# Shaping a nanobody against a DUF1828 protein

A glutamate on a helix marks an acidic patch of our target, a DUF1828 domain-containing protein from Bacteroidales. We follow a nanobody at this site, comparing each variant with the best so far, the working design. All structures and binding effects here are computed, and none is measured.

Target sequence: MKNEIYHPINVIDCECSVNSIDYDATNLVIVLDRFDNNQTVAIRFKNVYAYRVTLEHFRICEVMEGLTSQPLYEVENSAYLSEMLMTGMRELYSSSLNVRHYAISTTEHIIDVLTAESYIIE

Starting nanobody: EVQLVESGGGLVQAGGSLRLSCAASGFTFSISGMGWYRQAPGKQRVVVASIDVFGSTKYSNSVKGRFTISRDNAKNTVYLQMNSLKPEDTAVYYCAKLRGSRAYLSVKAADYWGQGTQVTVSS

Predicted structure:
């Protein structure tokens, strides 16, 4: 299995902590507290196929490899996506849906999201 | 109950050295980032130095090359070695437990604070 590669998405240029995570079957909204000012920023994902919230201590290898000064990444060679595709419908494997893995690195948690749609910054 | 107890502060002449210690209890020290912050009279509390769980460090520009943060996980203690002290280093110094395992240069990263120890640098 190839190593995962985390590609930074430079739309939130500061360290963050989680304010809230809200999921209602249509939207996953992750609200972050910015470290560079007194404001929040929200990342919205629509039509999420799967997500997980993991304490960073159980993801320490990824943290050590570069999930550092900003929160949002897209993951190449996603083990999470591969695992889901192995037990999913074959049509998902043929990639007509273009499923992507986004990762959000915060002070205490890493949040992984699988979706075919782009994120929305609010 | 998280407790952070600073010690080692005092009065020192400019150019001198001082070593602060912070004894930590009430949490798993070895998995938490730690930091030193300071607050001069009438000013906001600001970061001085931080250290992650693997010993990697970050420093504010005002103290780089003069101060060294370190930790001893066996003793649940974080240290600040302060060399080449200047009158502008005069402040109350606070130990902090940081959110998560990483080192940060932000007051927002601090989860719990100690009571502080006074450092006074005379000319």

Numbering is sequential along each chain rather than by an antibody scheme. At the start, the binder's CDR1 loop meets target His57, CDR2 lies against Ile60 and Met64, and CDR3 spans Glu15, Phe35 and that helical glutamate, Glu56.

## 1. All three loops

What happens with S32Y in CDR1, D52S and S56K in CDR2, and L105F in CDR3, where none of the old residues touches the target steadily?

The variant ranks higher and becomes the working design. Tyr32 rests against target His57, and the Phe105 backbone hydrogen-bonds to target Glu15. Ser52 and Lys56 show no steady contact here, though their more positive net charge may suit the acidic patch. No swap can be credited alone.

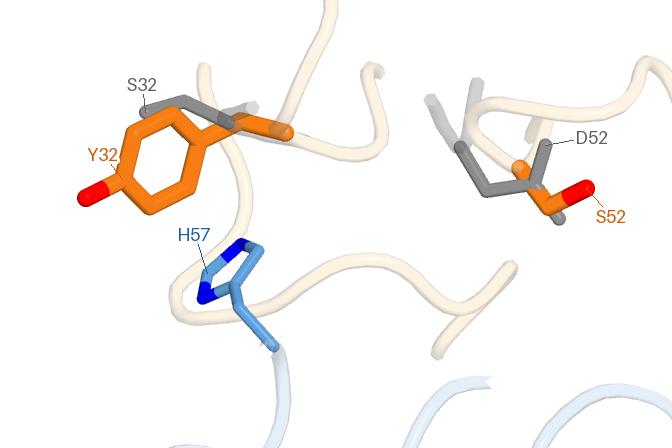
S32Y and D52S with target His57, showing old side chains in gray, new ones in orange and the target's residues in blue. Dashes in these pictures mark polar contacts in a single prediction; some don't hold up in repeat predictions, and the text doesn't count them.

## 2. Positions 31, 99, 106 and 109

Binder Ile31 touches target His57, Arg99 meets Thr107 and salt-bridges to Glu108, Ser106 hydrogen-bonds to Glu15, and Ala109 touches Phe35. What follows from I31K, R99K, S106G and A109N?

This combination ranks far lower. Lys31 and Gly106 keep their partners and Asn109 adds a hydrogen bond to target Glu15, but Lys99 only grazes the target. Losing the salt bridge may be part of the cost.

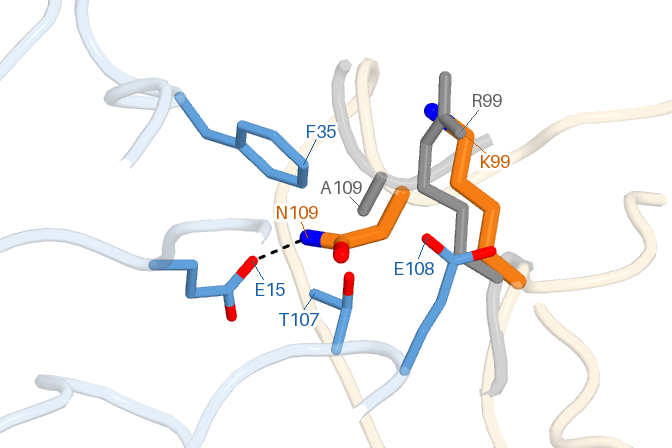
R99K and A109N with target Glu15, Phe35, Thr107 and Glu108.

## 3. Two aromatic residues

How do Y32K and F105N fare, replacing the ring against target His57 and a residue whose backbone bonds to target Glu15?

They rank far lower. Lys32 finds no lasting partner, Asn105 hardly reaches Glu15, and binder Ile31 loses its backbone bond to His57. The larger hydrophobic groups may help seat these loops.

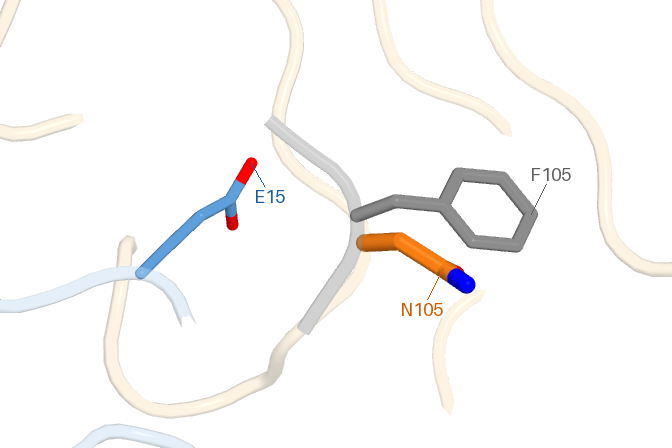
F105N with target Glu15.

## 4. Positions 33 and 54

Gly33 in CDR1 has no steady target contact, while Phe54 in CDR2 leans on target Ile60. Where do G33A and F54K take the design?

It ranks higher, and both swaps carry forward. Lys54 reaches target Ile60 and Glu65, and binder Tyr104 trades its hydrogen bond to target Glu56 for one to the Thr107 backbone. Lysine may complement the nearby acid, or Ala33 may steady its loop without touching the target.

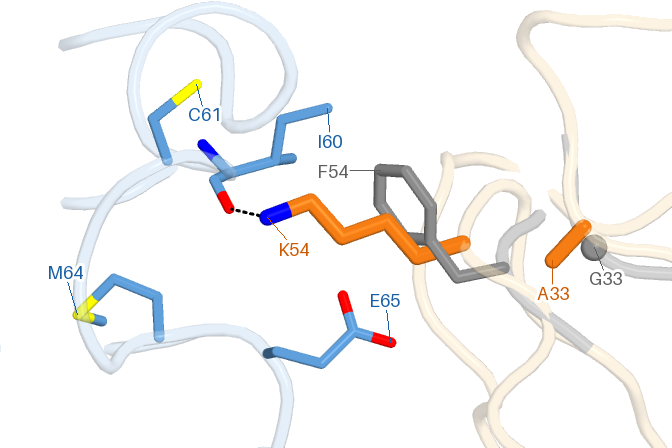
F54K and G33A with target Ile60, Met64 and Glu65.

## 5. Positions 100 and 104

In CDR3, Gly100 skims target Glu56, His57 and Thr107, while Tyr104 hydrogen-bonds to the backbone of target Thr106 and Thr107. What do G100R and Y104F do?

The variant ranks far lower and cannot be placed reliably on the target. Arginine may crowd the space glycine occupies, and phenylalanine lacks tyrosine's hydrogen-bonding hydroxyl.

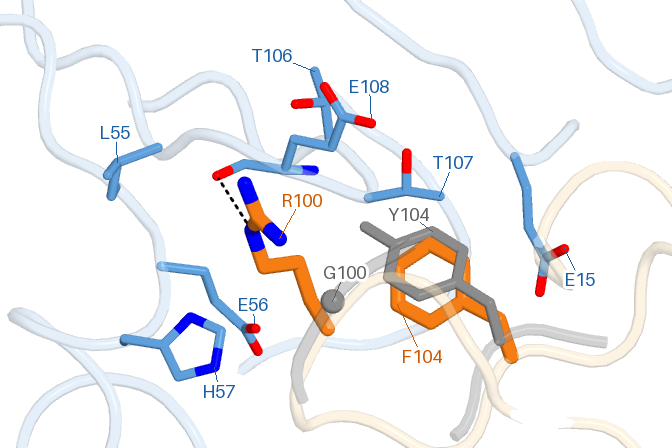
Y104F and G100R with target Glu56, His57, Thr106 and Thr107.

## 6. Around target Phe35

Binder Ser106 and Lys108 both touch target Phe35, with the serine hydrogen-bonding to Glu15 and the lysine to Asn37 and Asn38. What about the more hydrophobic S106Y and K108I?

The pair ranks far lower, leaving the binding mode uncertain. The polar bonds around Phe35 probably matter more than added hydrophobic surface.

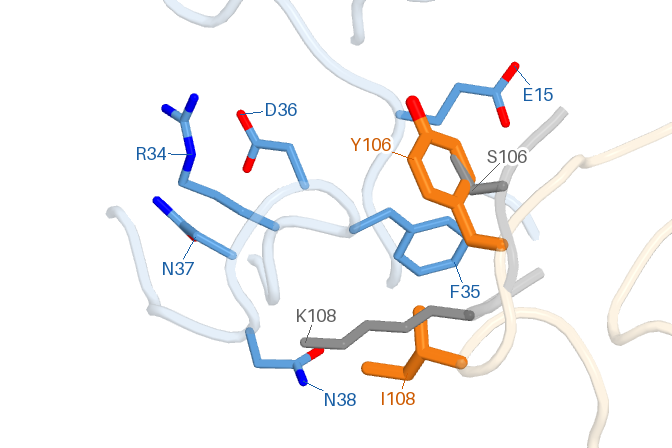
K108I and S106Y with target Glu15, Phe35, Asn37 and Asn38.

## 7. Along CDR3

Binder Ala103 brushes target Thr68, Tyr104 bonds to Thr106 and Thr107, Ser106 bonds to Glu15, and Ala109 meets Phe35. How does the loop respond to A103S, Y104R, S106F and A109V?

Its variant ranks far lower, with no dependable structure to inspect. Losing the tyrosine and serine hydroxyls is one plausible cause, and bulk at position 106 is another.

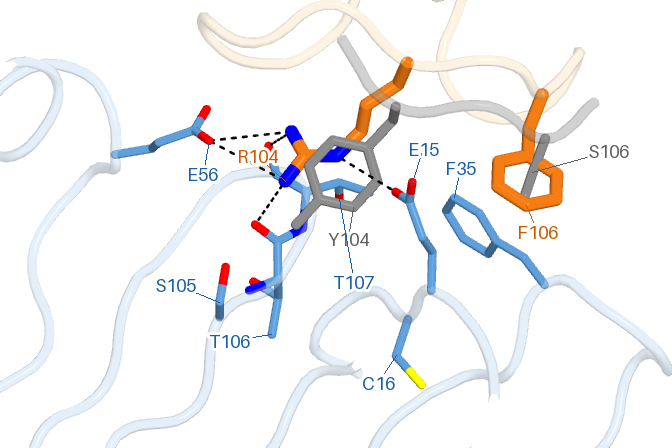
Y104R and S106F with target Glu15, Phe35, Thr106 and Thr107.

## 8. Positions 32, 54, 101 and 105

Binder Tyr32 touches target His57, Lys54 meets Ile60 and Glu65, Ser101 hydrogen-bonds to Glu56, and the Phe105 backbone bonds to Glu15. What comes of Y32D, K54F, S101L and F105L?

Together they rank far lower. Leu101 adds packing but gives up the side-chain bond to Glu56, Asp32 scarcely meets His57, and Leu105 loses Glu15. Phe54 lies on target Ile60 and Met64 as CDR2 releases Glu65. The new packing apparently cannot replace these contacts.

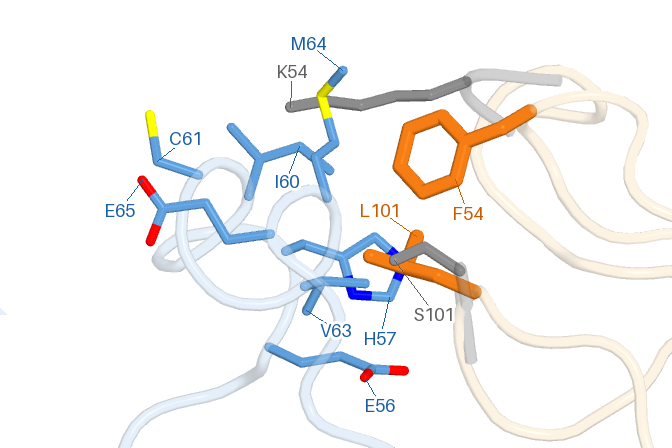
S101L and K54F with target Glu56, His57, Ile60 and Glu65.

## 9. Positions 54, 56, 105 and 106

Binder Lys54 and Lys56 lie against target Glu65, while Phe105 and Ser106 bond to target Glu15. What is the effect of K54F, K56R, F105I and S106G?

The variant ranks about level, so the working design stays. Phe54 and Arg56 still touch Glu65, and Ile105 and Gly106 keep the backbone bonds to Glu15. In this combination, neither Lys54 nor the Ser106 hydroxyl seems essential.

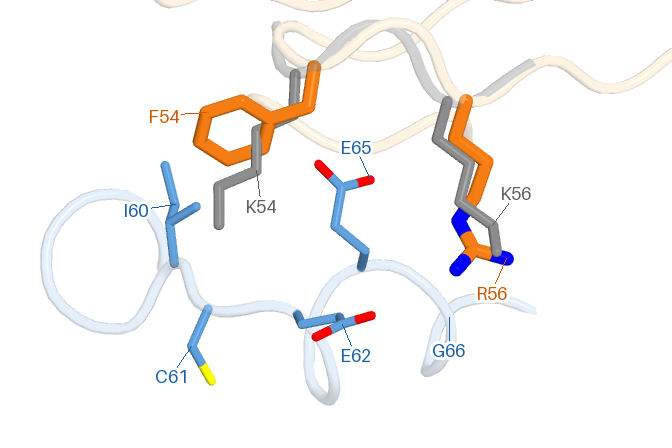
K54F and K56R with target Ile60 and Glu65.

## 10. Positions 102 and 104

Binder Arg102 salt-bridges to target Glu56 and hydrogen-bonds to Ser105 and the backbones of Met64, Leu67 and Thr106. Binder Tyr104 holds target Thr106 and Thr107. What if we make R102P and Y104R?

The result ranks far lower and yields no trustworthy complex. Proline cannot supply arginine's bonds, and an arginine two places along apparently does not compensate.

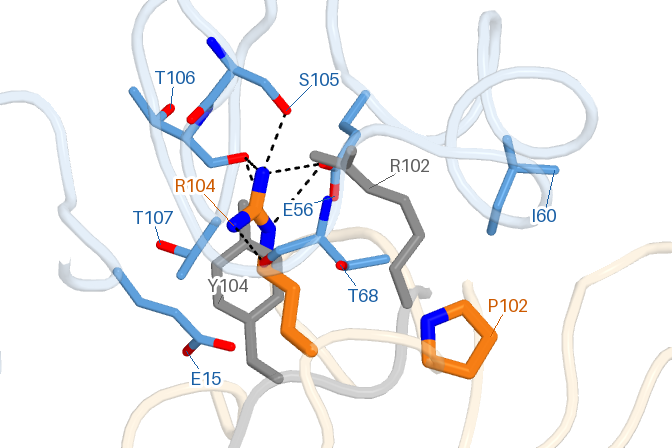
Y104R and R102P with target Glu56, Ser105, Thr106 and Thr107.

## 11. Positions 52, 54, 101 and 105

In the working design, Ser52 hydrogen-bonds to target Glu65, which Lys54 also touches. Ser101 and Phe105 bond to target Glu56 and Glu15, respectively. Where do S52D, K54F, S101L and F105L land?

They rank far lower. Asp52 and Leu105 lack steady contacts, Phe54 exchanges Glu65 for target Met64, and Leu101 hydrogen-bonds to Glu56 only through its backbone. A looser hold on these glutamates is a likely explanation.

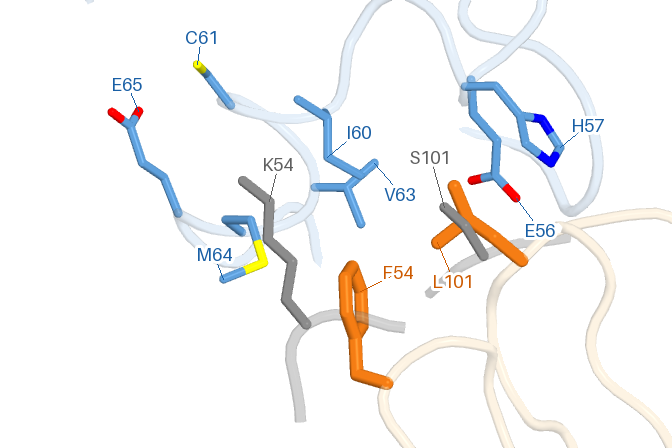
S101L and K54F with target Glu56, Ile60, Met64 and Glu65.

## 12. Around target Glu65

Binder Ser52 and Lys56 both contact target Glu65. What happens when S52D and K56S restore the starting residues?

The reversal ranks far lower. Neither residue holds the target, and binder Lys54 and Lys58 lose target Glu65 and Thr68, respectively. Adding an acid and removing a base probably makes CDR2 a poorer electrostatic match.

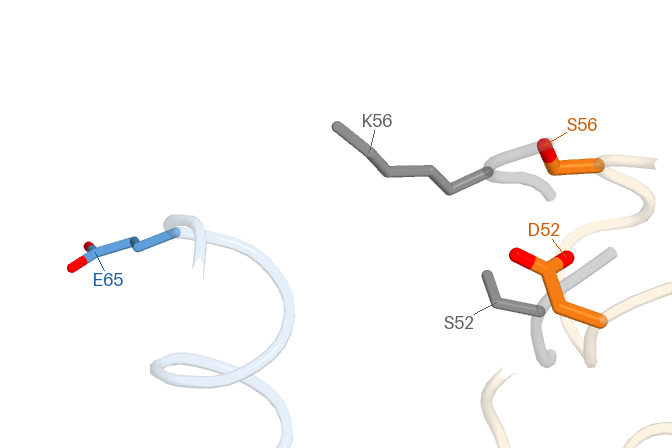
S52D and K56S with target Glu65.

## 13. Within CDR1

Neither Phe29 nor Met34 of the binder touches the target steadily. How do the smaller side chains of F29V and M34V compare?

This variant ranks higher and takes over as the working design. Neither valine gains a steady contact, so the interface does not explain the result. A change in the loop's internal packing is possible.

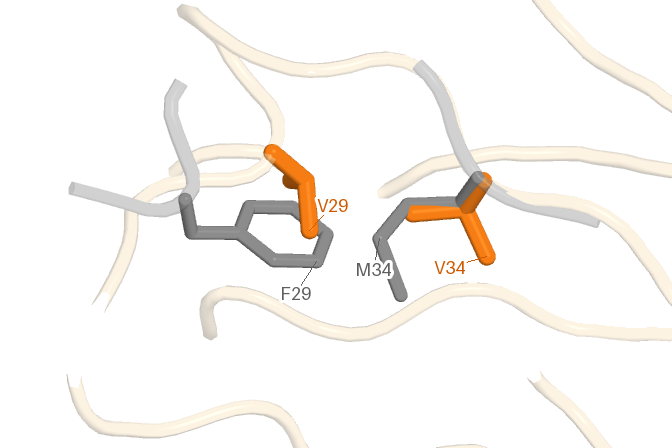
F29V and M34V, with no target residue close enough to draw.

## 14. Positions 53, 100, 102 and 106

Binder Val53 grazes target Ile60, Gly100 skims Glu56, Arg102 salt-bridges to Glu56, and Ser106 bonds to Glu15. What do V53T, G100R, R102Q and S106G bring?

The design ranks far lower, with no clear placement on the target. Glutamine lacks arginine's charge and reach, though crowding at position 100 could also contribute.

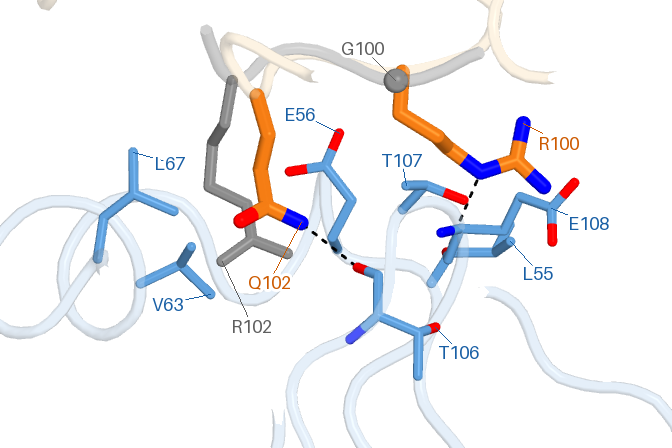
R102Q and G100R with target Glu56, Leu67 and Thr106.

## 15. Positions 31, 102, 108 and 109

Binder Ile31 meets target His57, Arg102 pairs with Glu56, Lys108 bonds to Asn37 and Asn38, and Ala109 touches Phe35. How about I31T, R102M, K108F and A109Y?

These swaps rank far lower, and the complex is too uncertain to read. Methionine and phenylalanine cannot reproduce the old side chains' polar bonds, which may account for the drop.

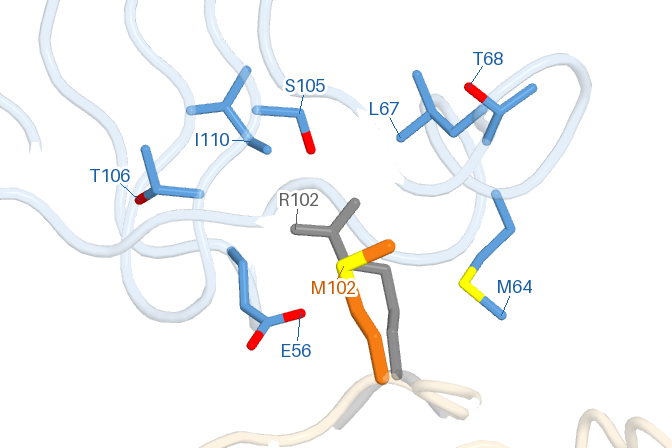
R102M with target Glu56, Met64, Leu67, Ser105 and Thr106.

## What the target asks of a binder

The best design overall is variant 13, which ranks far higher than the start. It carries F29V, S32Y, G33A, M34V, D52S, F54K, S56K and L105F.

Final sequence: EVQLVESGGGLVQAGGSLRLSCAASGFTVSIYAVGWYRQAPGKQRVVVASISVKGKTKYSNSVKGRFTISRDNAKNTVYLQMNSLKPEDTAVYYCAKLRGSRAYFSVKAADYWGQGTQVTVSS

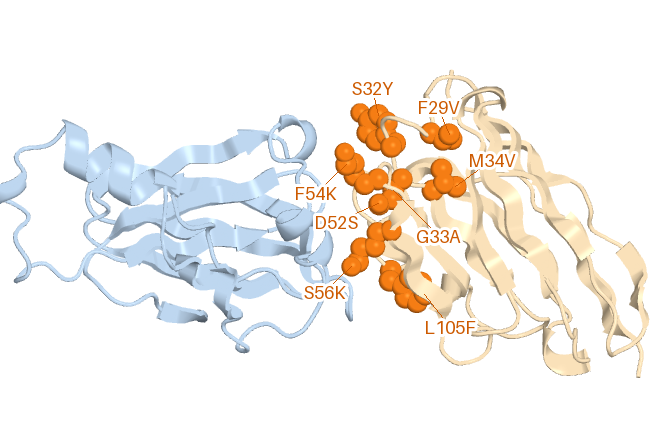
The final complex, with the target pale blue, the binder pale orange and side chains that differ from the start as orange spheres.

The predictions favor a binder whose CDR3 answers the target's acids and backbone with polar groups: Ser101 and Arg102 at target Glu56, Arg99 at Glu108, Tyr104 at Thr106 and Thr107, and Lys108 at Asn37 and Asn38. They also favor small residues at binder positions 100 and 106, with phenylalanine or isoleucine at 105 keeping the backbone against target Glu15.

In CDR1, the favored pattern is Ile31 and Tyr32 against target His57, with valines at 29 and 34. In CDR2, it is serine at 52 and a basic residue at 56 beside target Glu65, while position 54 is more permissive.

Because the swaps come in groups, each single-position preference is an inference. Taken together, the predictions argue against placing an acid near target Glu65, crowding the small CDR3 positions, or trading that loop's hydrogen bonds and salt bridges for hydrophobic bulk.